A tryptophan on a β-strand is the most distinctive residue of this site, which belongs to a PilZ domain-containing protein from Acidobacteriota. The strands around it carry mostly hydrophobic side chains, with acidic ones nearby. The starting binder is a helical minibinder of 78 residues. Every structure, gain, loss and tie described here is a computed estimate, and none has been measured.

The target sequence is: MIDFFGRPGEDASDRRSLARVAPASKVWAAVDNETRDEMLGMAEVSDFNGLGLALRGMPGDPVAAAGDRLWVTLIAEEGVIPLRATLVHVRREGVFGLKVDVPGETEQHFLLRLYEHASSRAFDRTRATD

The starting binder is: SISELIEEFMKIISEEVPITPEEYEEFKKLVSDLEKGSIESKKDLMAFLVRLYRRLPPDDEDGKELILEFISIIYRMQ

Co-folded model of the target and the binder:
Amino acid sequence: MIDFFGRPGEDASDRRSLARVAPASKVWAAVDNETRDEMLGMAEVSDFNGLGLALRGMPGDPVAAAGDRLWVTLIAEEGVIPLRATLVHVRREGVFGLKVDVPGETEQHFLLRLYEHASSRAFDRTRATD
Amino acid sequence: SISELIEEFMKIISEEVPITPEEYEEFKKLVSDLEKGSIESKKDLMAFLVRLYRRLPPDDEDGKELILEFISIIYRMQ
């Protein structure tokens, strides 16, 4: 079995690493574009997994293109963590798809906790009865 | 008051991080805008603080923790 971050094991491209979840509580992302030396502002994380983030609500008409290297600082109830990421695509006004570049150990633990909280909450909602 | 706490924090940051006069005026404006209570004002201040965080020397762990704590406080404000 591969782990949450797609490290070697079994099939690294499996469906679990592709499953996207919405955060359990609001998560902000402060985005800086390293490639263009531009501060893009603050957006919300709409969904994520160990390999990628989807952002919405990017302000204005941000100066960014696919392939740009980004610094993304996540701000959540679980804490605050800066990550390196690569812009994969801009889908619509203010909606970015990002790939998380190889995270260090602290970043991996943070993302795993975020994901477990999000998955746990989604599961509880589907099972919830009065 | 939260305004007084934030202004005291600005003084500490100005002593530890090189802040241009333009950045200091931006900081003051962002703090003032918090009194409006808008979600956009919180986002703008948090983004500014992230920029300061990234400029801290790598070995200034106390400064980094202080800025991260302040960001967390702003995030949780009602």

The binder meets that tryptophan, W28, and its neighbours with helices 3 and 4. All mutations are in the binder, and each design is compared with the baseline, the best design up to that point.

What happens when Y53L in helix 3 is combined with Y75R in helix 4?

Result: The design is expected to be a weaker binder than the start. Leucine hardly reaches the target's P82, which Y53 lies against. Arginine keeps the hydrogen bond that Y75 makes to the backbone of target K26, but gives up the contact with W28, and several contacts elsewhere disappear too. Losing either aromatic ring could account for the drop.

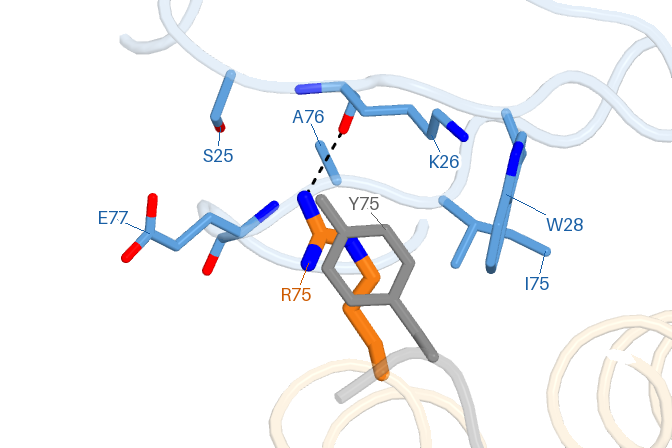
Y75R beside target K26, W28, I75, A76 and E77, with the old side chain in gray, the new one in orange and target residues in blue. Only one of the repeated predictions is pictured each time, with dashes for its possible hydrogen bonds; the discussion ignores those that don't recur across predictions.

How does the binder respond to K29R in helix 2 together with R76K in helix 4?

Result: It outperforms the start in silico, and this design becomes the baseline. Position 29 has no lasting contact with the target as either residue. R76 hydrogen-bonds to the backbone of target E77, whereas lysine only grazes that residue here, and binder I39 loses touch with W28. These contacts do not explain the gain.

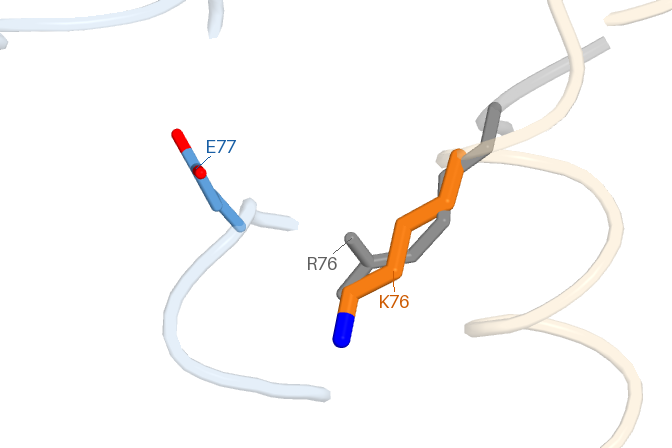
R76K next to target E77.

What does R54K do on its own in helix 3?

Result: Predicted affinity is lower than the baseline's. Like arginine, lysine forms salt bridges with target D32 and E34 and rests against W71, and binder I39 even returns to W28. Both residues are positively charged and suit this acidic patch, so the contacts offer no clear reason for the loss.

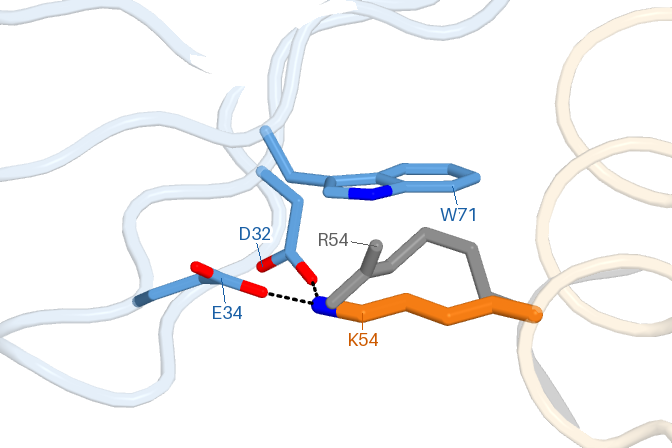
R54K among target D32, E34 and W71.

And if R54K is accompanied by Y75F?

Result: The pair is predicted to be harmless, with no real gain, so the baseline stays. K54 again keeps the salt bridges. Phenylalanine lacks tyrosine's hydroxyl and drops the hydrogen bond to target K26, but its ring still lies against the target's W28, I75, A76 and E77. This suggests that the ring's packing matters more than that hydrogen bond.

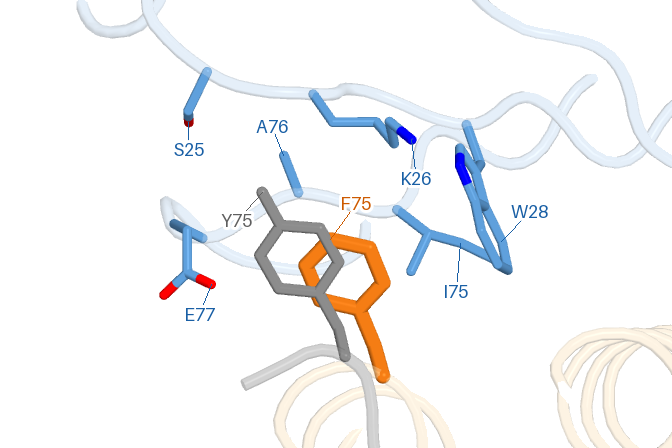
Y75F with target K26, W28, I75, A76 and E77.

How do R54W and Y75K fare at the same two positions?

Result: The design scores far below the baseline, and no reliable bound arrangement emerges. Tryptophan cannot replace the salt bridges from R54 to target D32 and E34, while lysine puts a flexible, charged chain where Y75 offers a flat ring to W28. Either change could be damaging, but there are no trustworthy new contacts to inspect.

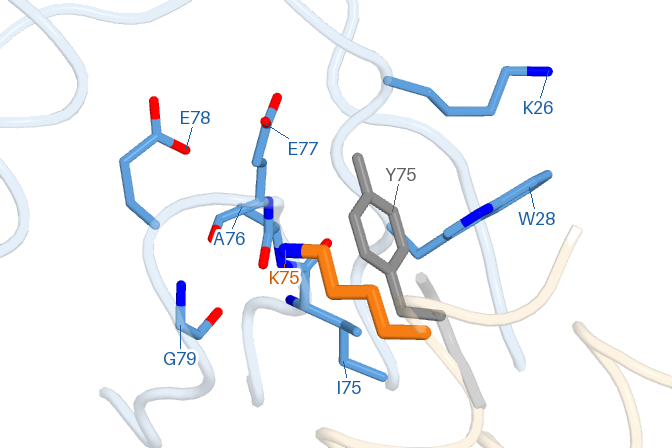
Y75K, with the variant laid onto the earlier design's pose, near target K26, W28, I75, A76 and E77.

What is the effect of K43Y alone, in helix 3?

Result: It is predicted to be very harmful. In the baseline, K43 lies against target W28 and M42, a reminder that lysine has a long hydrocarbon stem that can pack against nonpolar groups. With tyrosine, the binder cannot be placed with confidence. The position is evidently sensitive, although the cause remains unclear.

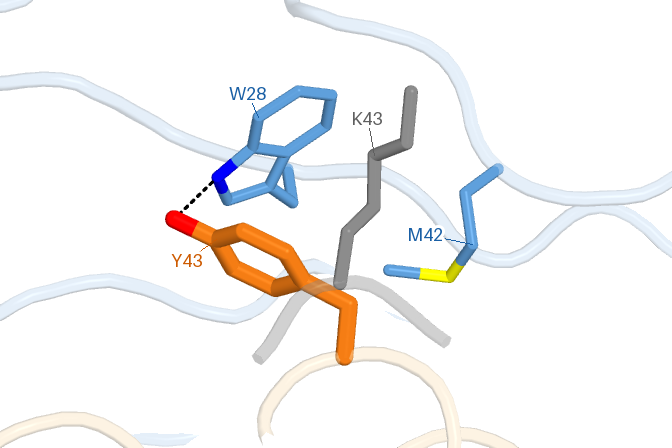
K43Y beside target W28 and M42.

What about K43S, paired with Y75F?

Result: This design underperforms the baseline in silico. Serine still touches target M42 but no longer reaches W28. F75 behaves as before, keeping the ring contacts without the hydrogen bond to target K26. Since Y75F was tolerated alongside R54K, the short serine is the likelier cause, though it is not tested alone.

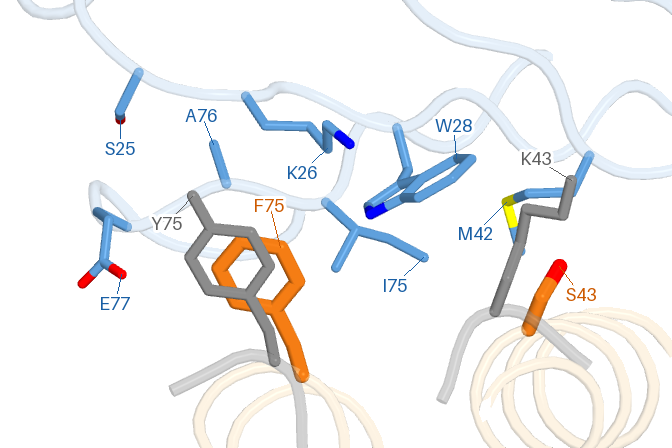
Y75F and K43S with target K26, W28, M42, I75, A76 and E77.

Where do R51S in helix 3 and L68F in helix 4 take the design?

Result: Predicted affinity is much lower. Serine makes only a glancing contact with target M39, which the long R51 lies against. Phenylalanine keeps leucine's contact with target V80 and adds P82, so an added contact is no guarantee of a better design. Lost packing at 51, too much bulk at 68, or both may be responsible.

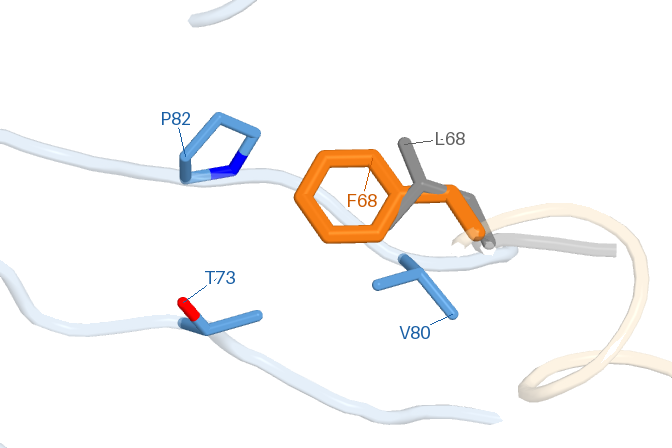
L68F near target T73, V80 and P82.

How does Y75W compare with the baseline's tyrosine?

Result: It scores below the baseline. Tryptophan touches the same target residues, W28, I75, A76 and E77, and binder I39 regains W28, but the hydrogen bond to the K26 backbone goes. Phenylalanine also lacks that bond and was tolerated with R54K, so the size or shape of the double ring may be part of the problem.

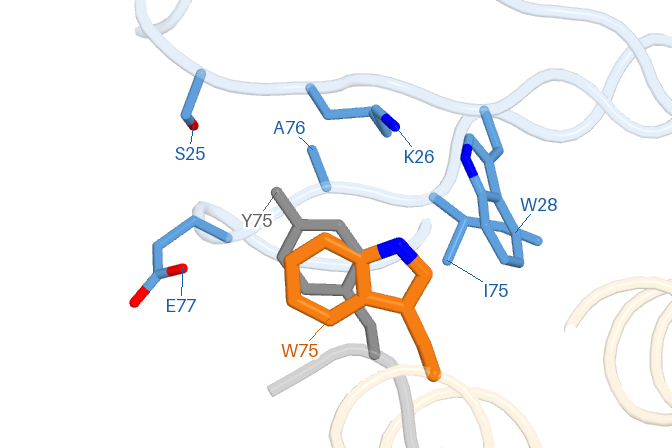
Y75W with target K26, W28, I75, A76 and E77.

What follows from A47L in helix 3?

Result: The design is expected to be a stronger binder and takes over as the baseline. Alanine touches only target M42, while leucine extends across A30, M39, G41 and M42. The target's alanine and glycine leave room between the methionines, and a branched, nonpolar side chain probably fills it. Because the mutation comes alone, the gain can be assigned to it.

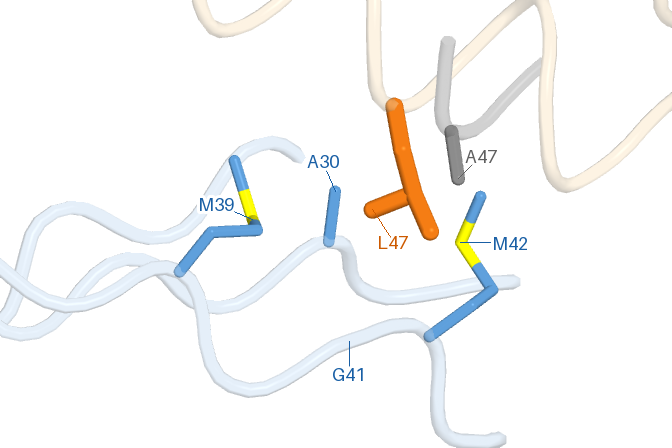
A47L among target A30, M39, G41 and M42.

How do K43Q and Y75L perform together?

Result: They are predicted to be strongly harmful. Glutamine keeps lysine's contact with target W28 but loses M42. Leucine retains target I75 and A76, yet misses W28 and E77 and cannot hydrogen-bond to the K26 backbone. Both helices lose packing around the tryptophan at once, which plausibly explains the size of the drop.

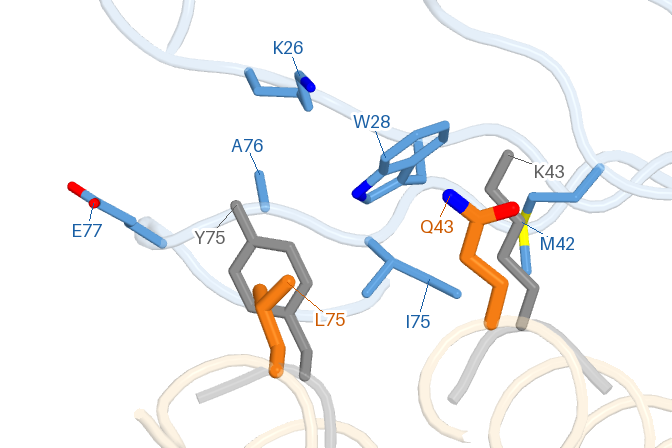
Y75L and K43Q with target K26, W28, M42, I75, A76 and E77.

What comes of M46I in helix 3, combined with R54K?

Result: The design scores above the baseline, and both mutations are carried forward. Isoleucine keeps methionine's contact with target M42 and trades I75 for W28, while K54 preserves the salt bridges to D32 and E34. Binder K42 also comes to rest on W28, although binder V50 leaves A30 and Y75 leaves E77. R54K alone was unfavorable on an earlier baseline, so closer packing around the tryptophan is a reasonable, unproven explanation.

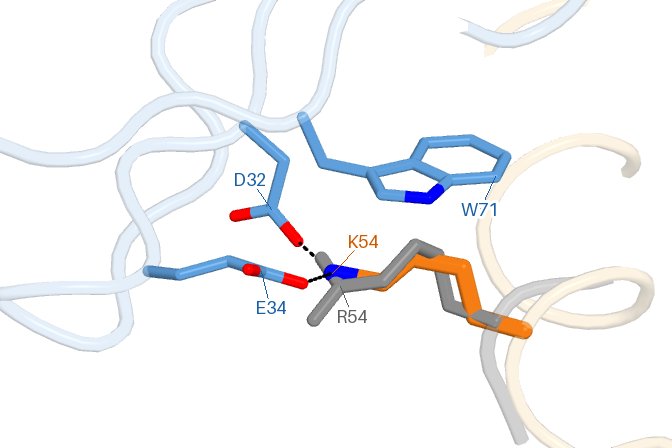
R54K with target D32, E34 and W71.

Does L68M change anything in helix 4?

Result: Predicted affinity is about the same, and leucine is kept. In this baseline L68 only brushes target V80 and P82, whereas methionine settles against V80. Both are nonpolar and similar in size, and this part of the site seems to accept either.

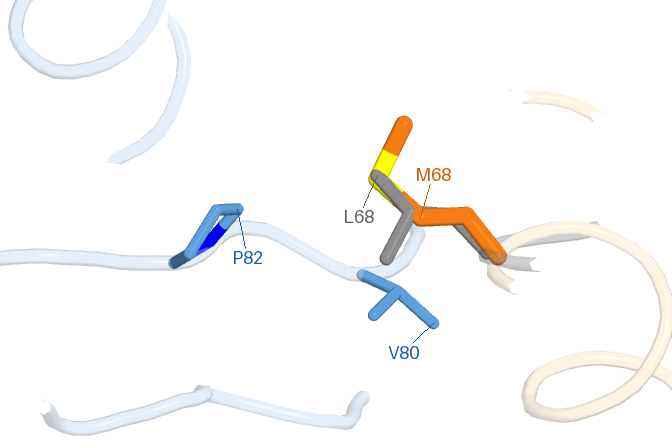
L68M beside target V80 and P82.

What is the outcome of L47R with K76V?

Result: The design is expected to be a much weaker binder. Arginine gains a salt bridge with target D32 and still touches G41 and M42, but abandons A30 and M39. Valine loses contact with target E77, which K76 now both packs against and hydrogen-bonds to through the backbone. The new salt bridge apparently cannot make up for charge in a hydrophobic patch, the lost loop contact, or the two together.

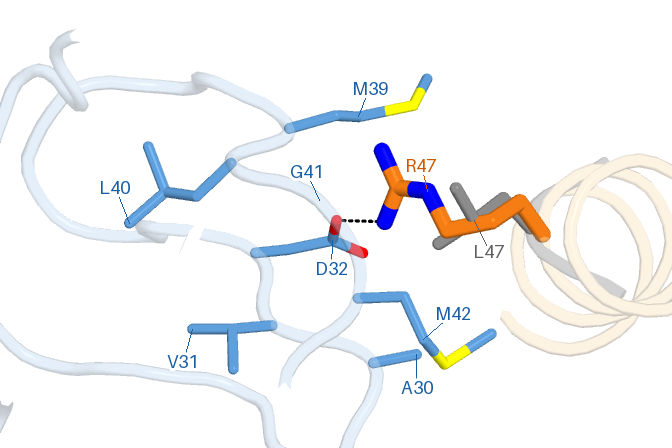
L47R among target A30, D32, M39, G41 and M42.

How does the binder take I39V and K43M, both in helix 3?

Result: It underperforms the baseline in silico. Valine, one carbon smaller than isoleucine, no longer holds on to target W28. Methionine reproduces lysine's contacts with target W28 and M42, but the binder's K42 and I46 both lose the tryptophan. Thinner coverage of W28 may be the cause, whichever mutation brings it about.

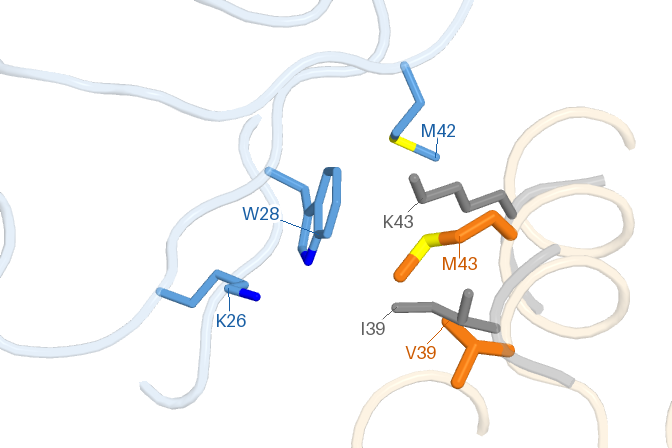
K43M and I39V near target K26, W28 and M42.

What do R51K in helix 3 and I71M in helix 4 add up to?

Result: The pair is predicted to be helpful and forms the new baseline. Lysine lies against target M39, which R51 scarcely reaches in the previous baseline. Binder M71 keeps target V80 but lets go of I75, which binder I46 picks up, and binder Y75 regains E77. The gain may reflect this rearranged packing, and neither mutation can take the credit alone.

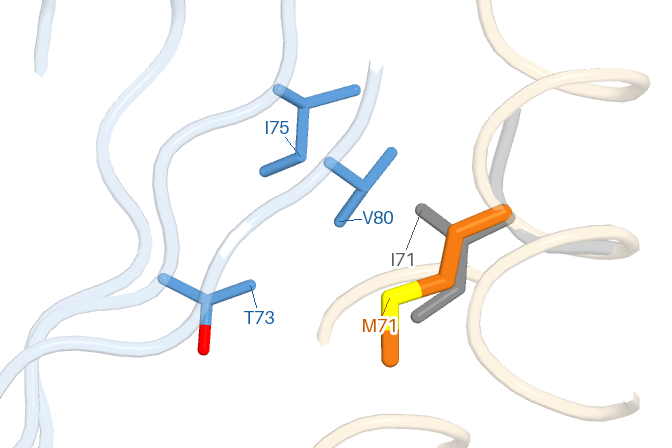
I71M with target T73, I75 and V80.

What happens with the neighbouring mutations K42S and K43F?

Result: The design scores level with the baseline and is not kept. Serine nearly loses target W28, while phenylalanine maintains the contacts of K43 with W28 and M42. Elsewhere, binder Q78 reaches W28 and Y75 packs against K26, but V50 loses target T73 and K76 loses E77. A ring can therefore be accommodated at 43 in this setting, so aromatic bulk alone does not explain the K43Y result.

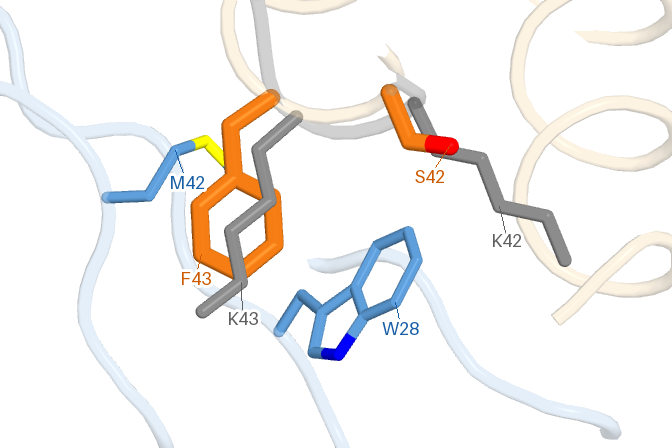
K43F and K42S beside target W28 and M42.

How does K43L fare in combination with L68F?

Result: Predicted affinity is far lower, and the binder adopts a different pose. Leucine at 43 has no lasting target contact in place of W28 and M42. F68 keeps target V80 but exchanges P82 for I81, T106 and F110. Both designs containing L68F fall a long way, which casts suspicion on it, although each carries another mutation.

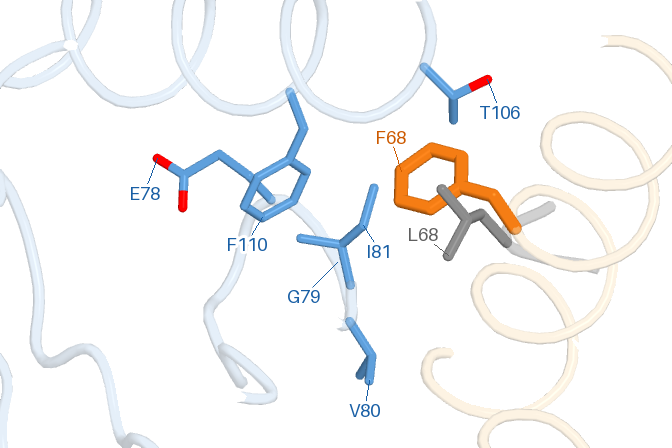
L68F, with the old binder laid onto the new pose, near target V80, I81, T106 and F110.

The best design overall carries K29R, M46I, A47L, R51K, R54K, I71M and R76K. It scores far above the start, and its interface is predicted with confidence.

Its sequence is: SISELIEEFMKIISEEVPITPEEYEEFKRLVSDLEKGSIESKKDLILFLVKLYKRLPPDDEDGKELILEFMSIIYKMQ

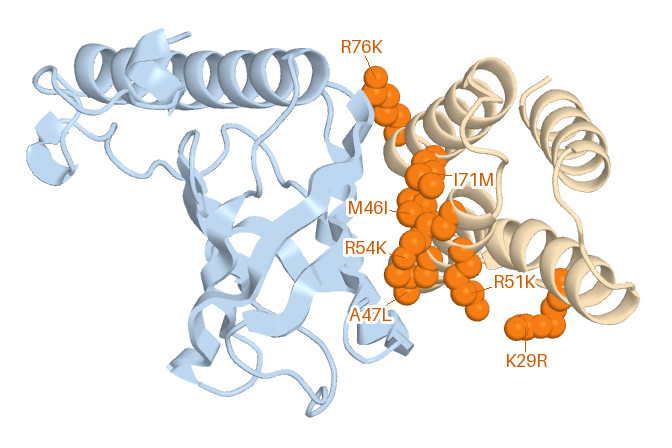
The whole final complex, with the target in pale blue, the binder in pale orange and the side chains that differ from the start as orange spheres.

For this target, the predictions favor thorough coverage of W28, supplied by the binder's I39, K42, K43, I46 and Y75. Lysine is the best-supported choice at 43, where its stem spans target W28 and M42. At 75 they favor a single aromatic ring, with tyrosine adding a hydrogen bond to the target's K26 backbone and phenylalanine a possible alternative. The clearest individual gain comes from leucine at 47, over the target's A30, M39, G41 and M42.

Around that core, the favored design has a positive residue at 54 for target D32 and E34, and lysines at 51 and 76 that reach target M39 and E77. Binder V50 covers target M39 and T73, and Y53 covers W71 and P82. Medium-sized nonpolar residues at 68 and 71 suit target V80.

The predictions argue against tyrosine at 43 and tryptophan at 75, each unfavorable alone. With less certainty, because these changes come in pairs, they also discourage shorter side chains at 39, 43, 51 and 76, charge at 47, loss of the positive charge at 54, phenylalanine at 68, and non-aromatic residues at 53 and 75.